Computed binding of a helical binder to a Moritella orphan protein

The target is an orphan protein from Moritella, and the sequence used here may be one domain of it. Its binding site is helical and draws on two stretches of sequence, residues 38 to 53 and 71 to 85.

Target sequence: MLAVEFEILVKDGLALVSRVKQEIRFIRSCNYTQASLDILHTASFNLDSVEDLLNYANELALKNNDVAGEKVLIASHAIKKVQSMLSRQFDAELDCESQPWFENVAANIGICA

The binder is a 64-residue helical protein that meets the target mainly through its first two helices.

Starting design: SSVKRIIRRLVEMNSDEVIIAAIRRLLKEGLMDAETVEKLIEAVEEYKDNPKELIKAVEEIIKQ

Here is the predicted structure of the unmutated complex.
Amino acid sequence: MLAVEFEILVKDGLALVSRVKQEIRFIRSCNYTQASLDILHTASFNLDSVEDLLNYANELALKNNDVAGEKVLIASHAIKKVQSMLSRQFDAELDCESQPWFENVAANIGICA
Amino acid sequence: SSVKRIIRRLVEMNSDEVIIAAIRRLLKEGLMDAETVEKLIEAVEEYKDNPKELIKAVEEIIKQ
């Protein structure tokens, strides 16, 4: 995979994380039970940690470290778990713009693995 | 309490890499001291092949 293609893949992943965090803020504005707030807090914190992992993957790629792709794949699985949890708990529809990114991660990193 | 709940859910949901990133973020945000972070990272590395034992070790470390 070309370095510029990997950098774009990471940037698109970070944009997806940002959009899911925006959806969490919207759900939070509509849901005030303590259970809902705890779930949304955990989801937001998980996504912050995923952002850290994606940024780390980009650092590894800049150093030509061959495990950078693994970090993106791991991040993608974590993002999908958060989206699935939000969909189940709040009937949220979060997938409309995310599917191409998941497909790109699978195609570009799953093949290399 | 809410930190404990976050950690338990993260350990149950995620790979070691995401868990370590989350633990380091807790340190960065001042929600967890460096000694506890070191113990948690050591536990993740020690029990990476044994999720059941990892959960027990994490719960022991965070219970206070």

On helix 1 of the binder, R5 forms a salt bridge with target D38, I6 and L10 rest against target F45, L10 also touches N46, R9 lies on T42, and the backbone of M13 hydrogen-bonds to K81. On helix 2, E17 contacts target K71 and I74 and pairs its charge with K71. A21 sits on S49 and L26 on F45. R25 covers F45, D48 and D52, with a salt bridge to D52 and a hydrogen bond to the backbone of D48. E29 is an acid close to another acid, target D48.

Both the structures and the effects on binding are computed, not measured: each verdict reflects how a structure prediction model scored the interface. Each variant is compared with the baseline, the best design up to that point, and its replacements carry forward only if it becomes the new baseline.

1. V18T, on helix 2, is inferior to the starting design by the score. Valine 18 makes only light contact with target N46, S49, L53, I74 and A78, and the model does not place threonine reliably. The two side chains are similar in size, so the likely penalty is a polar hydroxyl in a partly apolar setting. The baseline keeps V18.

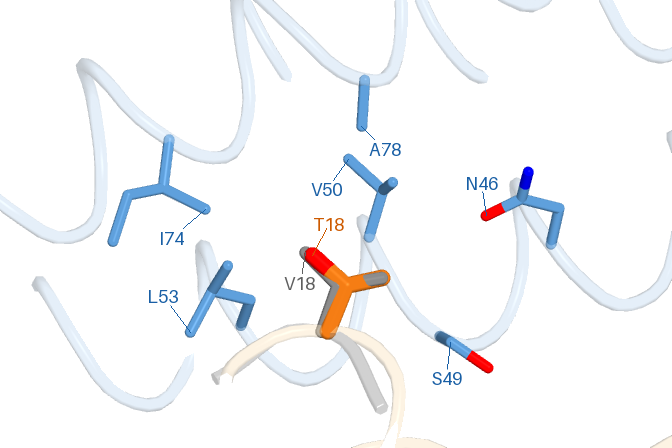
Close-up of V18T with target residues N46, S49, V50, L53, I74 and A78; the old side chain is gray, the new one orange and the target blue. The close-ups each come from a single predicted structure, whose polar contacts are dashed; only those that persist from model to model count as bonds in the text.

2. V18L and L26A, both on helix 2, together are predicted to bind more weakly than the baseline. Before the change, V18 brushes the same group of target residues and L26 lies against F45. Neither new side chain has a dependable position. Alanine offers less apolar surface to F45, which may contribute, but the pair cannot be separated. The baseline is unchanged.

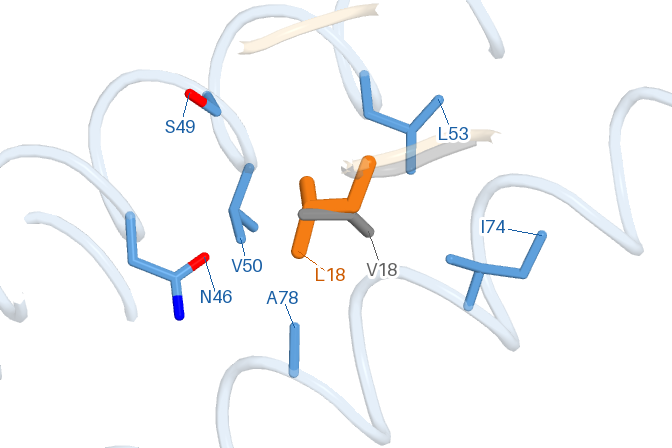
Close-up of V18L with target residues N46, S49, V50, L53, I74 and A78.

3. L10Y, on helix 1, is disfavored by the calculation. Leucine 10 sits against target F45 and N46, while the position of the tyrosine is uncertain. Tyrosine is bulkier and carries a hydroxyl, so it plausibly fits this spot less well than a compact, wholly apolar side chain. L10 stays in the baseline.

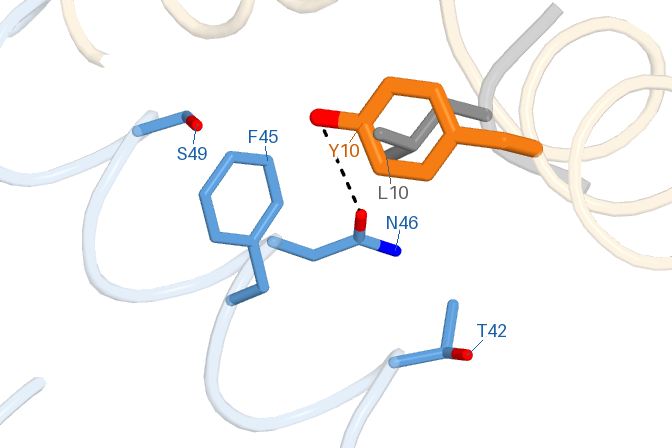
Close-up of L10Y with target residues T42, F45, N46 and S49.

4. L10Q, at the same helix 1 position, is also predicted to diminish binding relative to the baseline. Glutamine is close to leucine in size but polar, and its placement is again unreliable. Losing an apolar partner for the F45 ring is the probable cost, and a polar neighbor in N46 does not appear to make up for it. Leucine is retained.

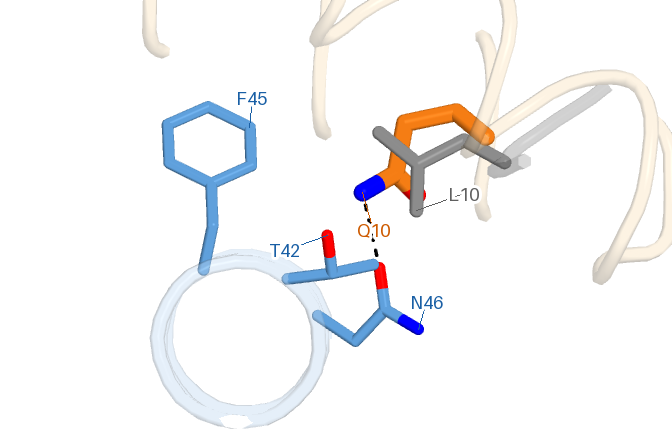
Close-up of L10Q with target residues T42, F45 and N46.

5. A21S, on helix 2, is inferior to the baseline by the score. Alanine 21 rests on target S49, and the model gives no trustworthy position for the serine that replaces it. Serine is only slightly larger than alanine, though polar, and the contacts do not explain why so small a change should matter. A21 remains.

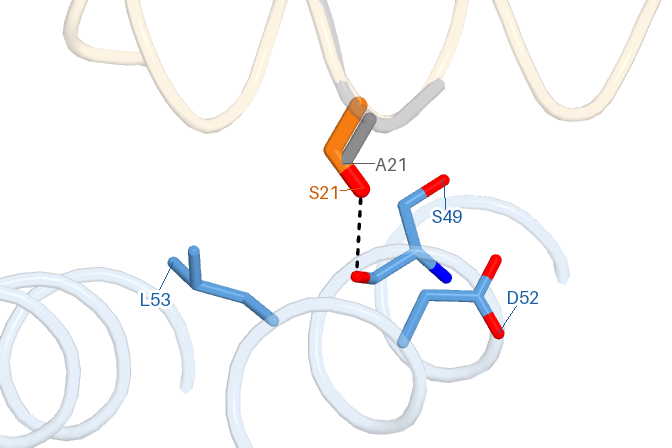
Close-up of A21S with target residues S49, D52 and L53.

6. E17D, near the start of helix 2, is predicted to bind more tightly than the baseline. Glutamate 17 touches target K71 and I74 and forms a salt bridge with K71. Aspartate keeps all of this and adds a contact with L53. The shorter acid thus preserves the negative charge facing the lysine, and the extra contact may account for the gain. D17 enters the baseline.

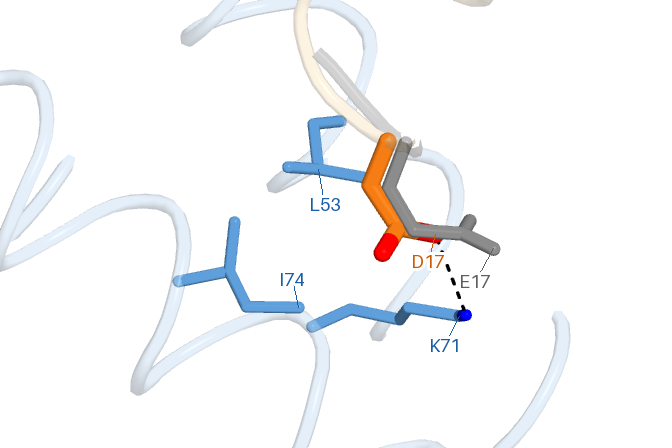
Close-up of E17D with target residues L53, K71 and I74.

7. I6Y and R9M, both on helix 1, together are strongly disfavored by the calculation. In the baseline, I6 lies against target F45 and R9 against T42; neither tyrosine nor methionine is placed with confidence. The variant swaps an aliphatic side chain for a larger aromatic one and also removes a positive charge, and nothing here shows which matters more. The baseline keeps I6 and R9.

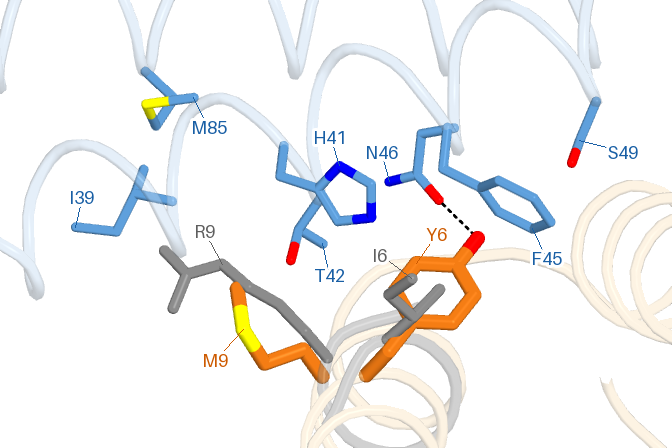
Close-up of I6Y and R9M with target residues I39, H41, T42, F45, N46, S49 and M85.

8. A22H, on helix 2, is far inferior to the baseline by the score. Alanine 22 makes slight contact with target F45 and S49, and the histidine has no well-defined position. Histidine is much larger, so a likely reason is that the closely approaching helix leaves it too little room. A22 is kept.

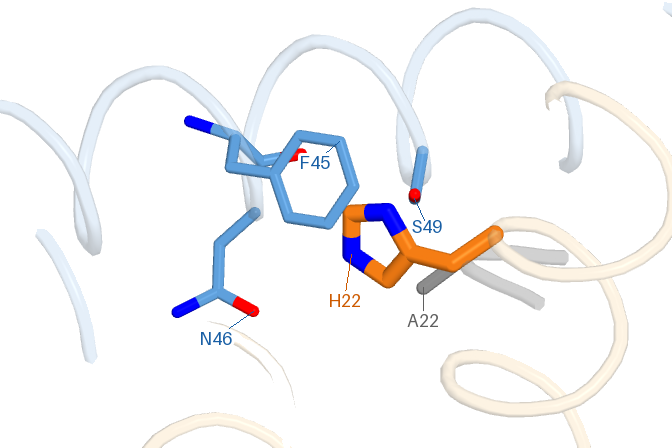
Close-up of A22H with target residues F45, N46 and S49.

9. I6L, on helix 1, and E53K, on helix 4, together are predicted to boost binding over the baseline. Isoleucine 6 reaches only F45 on the target, whereas leucine reaches both T42 and F45. Position 53 has no lasting contact with the target before or after. M13, itself unchanged, now also touches M85. The wider apolar contact at position 6 is a plausible source of the gain, but a contribution from E53K cannot be excluded. Both L6 and K53 join the baseline.

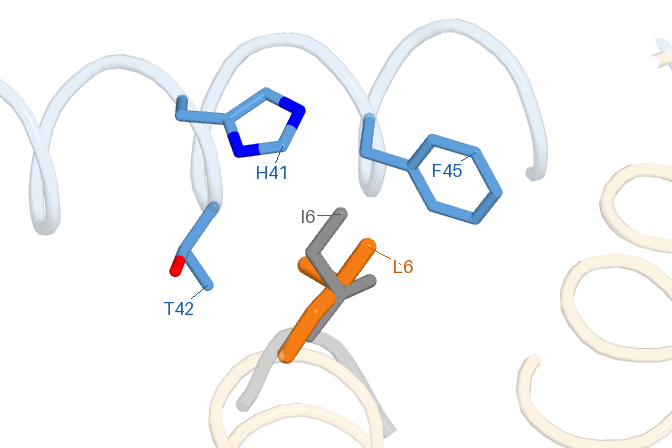
Close-up of I6L with target residues H41, T42 and F45.

10. D17W and K28R, both on helix 2, together are predicted to bind much more weakly than the baseline. Tryptophan still touches target L53, K71 and I74 and adds Y56, but the salt bridge with K71 is gone. Meanwhile R28 gains a salt bridge with D52, where K28 has only marginal contact, and E29 no longer sits close to D48. Losing the negative charge opposite K71 is a reasonable explanation, though this variant alone cannot assign the blame. D17 and K28 stay.

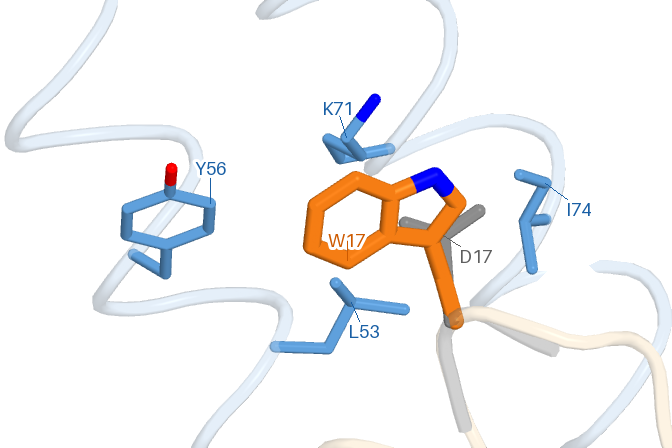
Close-up of D17W with target residues L53, Y56, K71 and I74.

11. S15P, in the loop between helices 1 and 2, is favored by the calculation. Serine 15 has only a faint contact with target I74, while proline rests firmly against it. Exchanging a small polar side chain for an apolar one suits an isoleucine partner, which probably underlies the improvement. P15 is carried forward in the baseline.

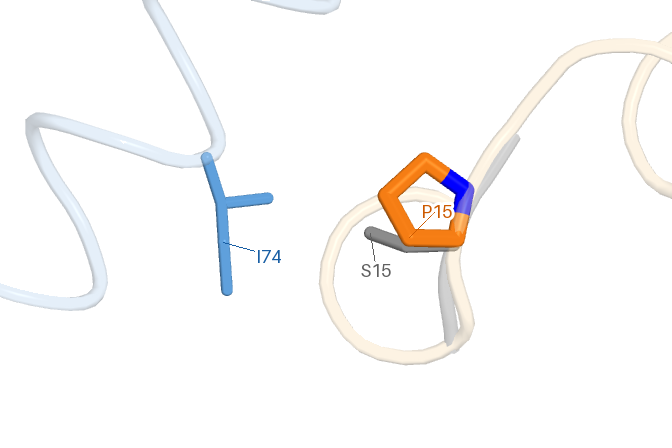
Close-up of S15P with target residue I74.

12. S2A, near the start of helix 1, leaves predicted binding about the same as the baseline. Neither serine nor alanine has a stable contact with the target, which is consistent with the lack of effect. The baseline keeps S2.

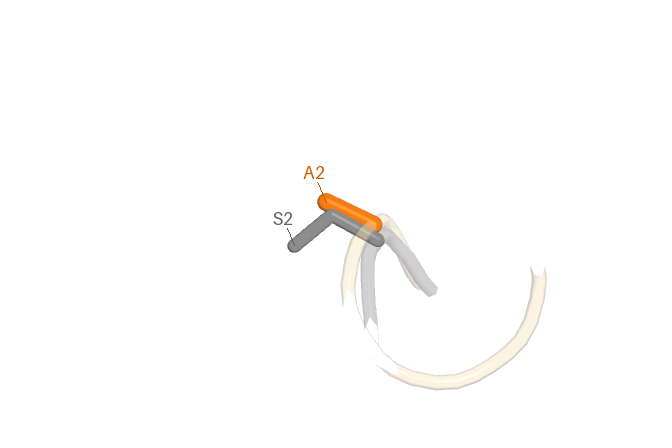
Close-up of S2A, where no target residue is close enough to be drawn.

13. K28R, on helix 2 and now without any other replacement, is roughly level with the baseline by the score. Lysine 28 barely meets target D52, and arginine forms a salt bridge with it. The added bridge brings no predicted benefit, perhaps because R25 already pairs with D52. The result also suggests that D17W caused most of the loss in variant 10, although that pair was built on a baseline without P15. K28 remains.

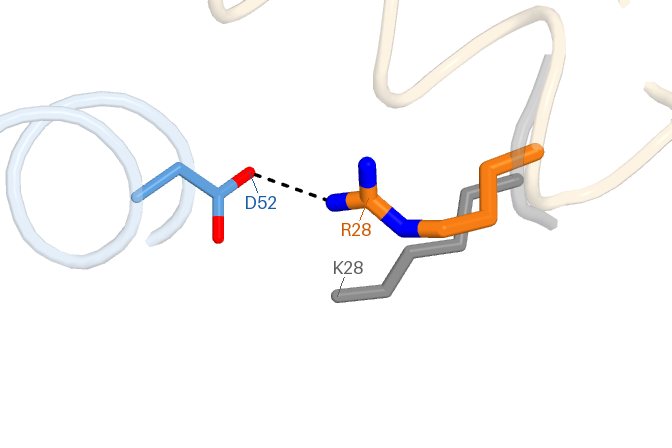
Close-up of K28R with target residue D52.

14. L6V, on helix 1, is predicted to diminish binding greatly. Leucine 6 touches target T42 and F45; valine keeps F45 but loses T42. Valine is the smaller side chain, so reduced apolar coverage is the likely reason. L6 stays in the baseline.

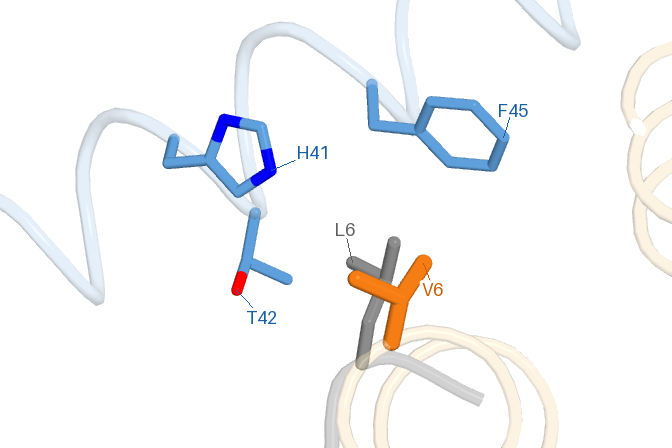
Close-up of L6V with target residues H41, T42 and F45.

15. M13E, at the end of helix 1, and V37A, on helix 3, together are inferior to the baseline by the score. The backbone of residue 13 still hydrogen-bonds to target K81, but the side chain's contact with M85 disappears. R9 gains a hydrogen bond to T42, evidently without compensating. Position 37 has no stable target contact in either form. A charged group in place of an apolar one beside M85 may explain the loss, though V37A could also contribute. M13 and V37 are retained.

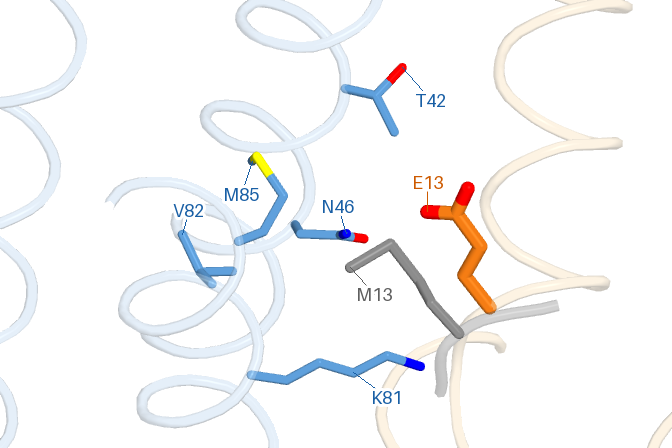
Close-up of M13E with target residues T42, N46, K81, V82 and M85.

16. R25K, on helix 2, is predicted to bind far more weakly than the baseline. Arginine 25 lies against target F45 and D48 and forms a salt bridge with D52, but the lysine is not placed reliably. Lysine has the same charge, so positive charge alone appears insufficient here. R25 is kept.

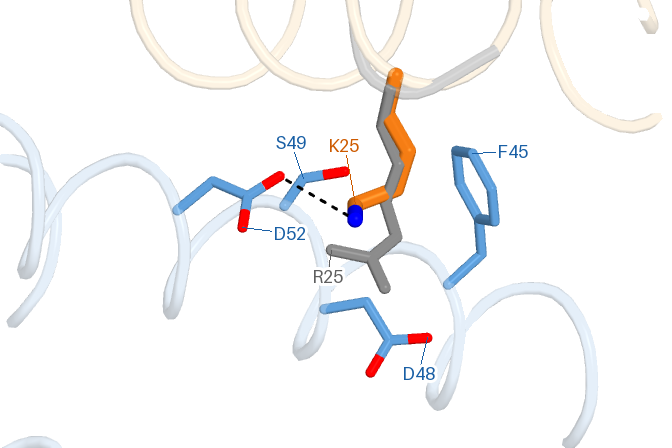
Close-up of R25K with target residues F45, D48, S49 and D52.

17. R25S, at the same position, is likewise heavily disfavored by the calculation. Serine is short and uncharged, and its position is also uncertain. It cannot form the salt bridge with target D52 and offers little surface to F45, either of which could explain the drop. The baseline again keeps R25.

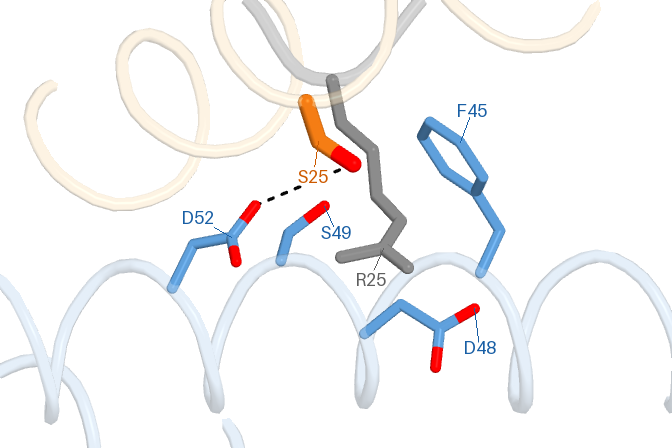
Close-up of R25S with target residues F45, D48, S49 and D52.

The best design overall is therefore the baseline set by variant 11, which carries I6L, S15P, E17D and E53K. It is far superior to the starting design by the score, and its interface is predicted with confidence.

Final design: SSVKRLIRRLVEMNPDDVIIAAIRRLLKEGLMDAETVEKLIEAVEEYKDNPKKLIKAVEEIIKQ

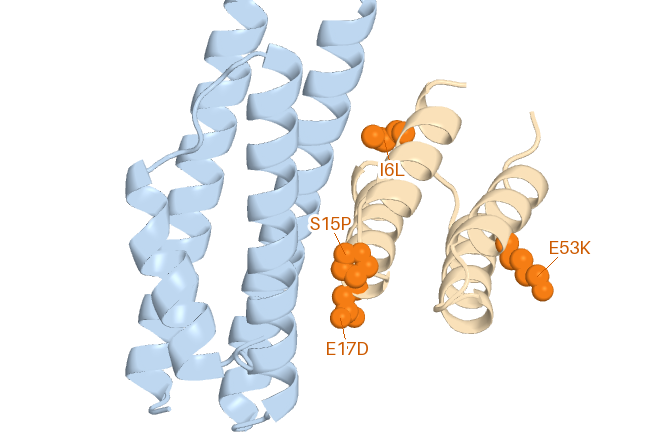
The whole final complex, with the target in pale blue, the binder in pale orange and the side chains that differ from the start as orange spheres.

What this target wants from a binder, according to these predictions, is an apolar core around F45, framed by well-placed charges. Leucine is favored at position 6, where it covers T42 and F45; valine is much poorer, and tyrosine fails in a pair with R9M. Leucine is also preferred at position 10, over both tyrosine and glutamine. L26 adds to the same apolar patch, but its only replacement came together with another. Small residues suit positions 21 and 22 on the helix facing S49 and F45, with histidine at 22 especially unfavorable.

At the edges, the predictions favor a short acid at position 17 facing K71, an apolar proline at 15 against I74, and arginine at 25, which spans F45, D48 and D52 in a way neither lysine nor serine replaces. Valine at 18 is better than threonine, while leucine there is unresolved because it was paired with L26A. Methionine at 13 appears useful beside M85, with the same kind of doubt. The salt bridge from R5 to D38 persists throughout but is never tested. What to avoid is polar or oversized side chains in the F45 patch, loss of the acid facing K71, and reliance on an extra salt bridge to D52, which adds nothing noticeable here.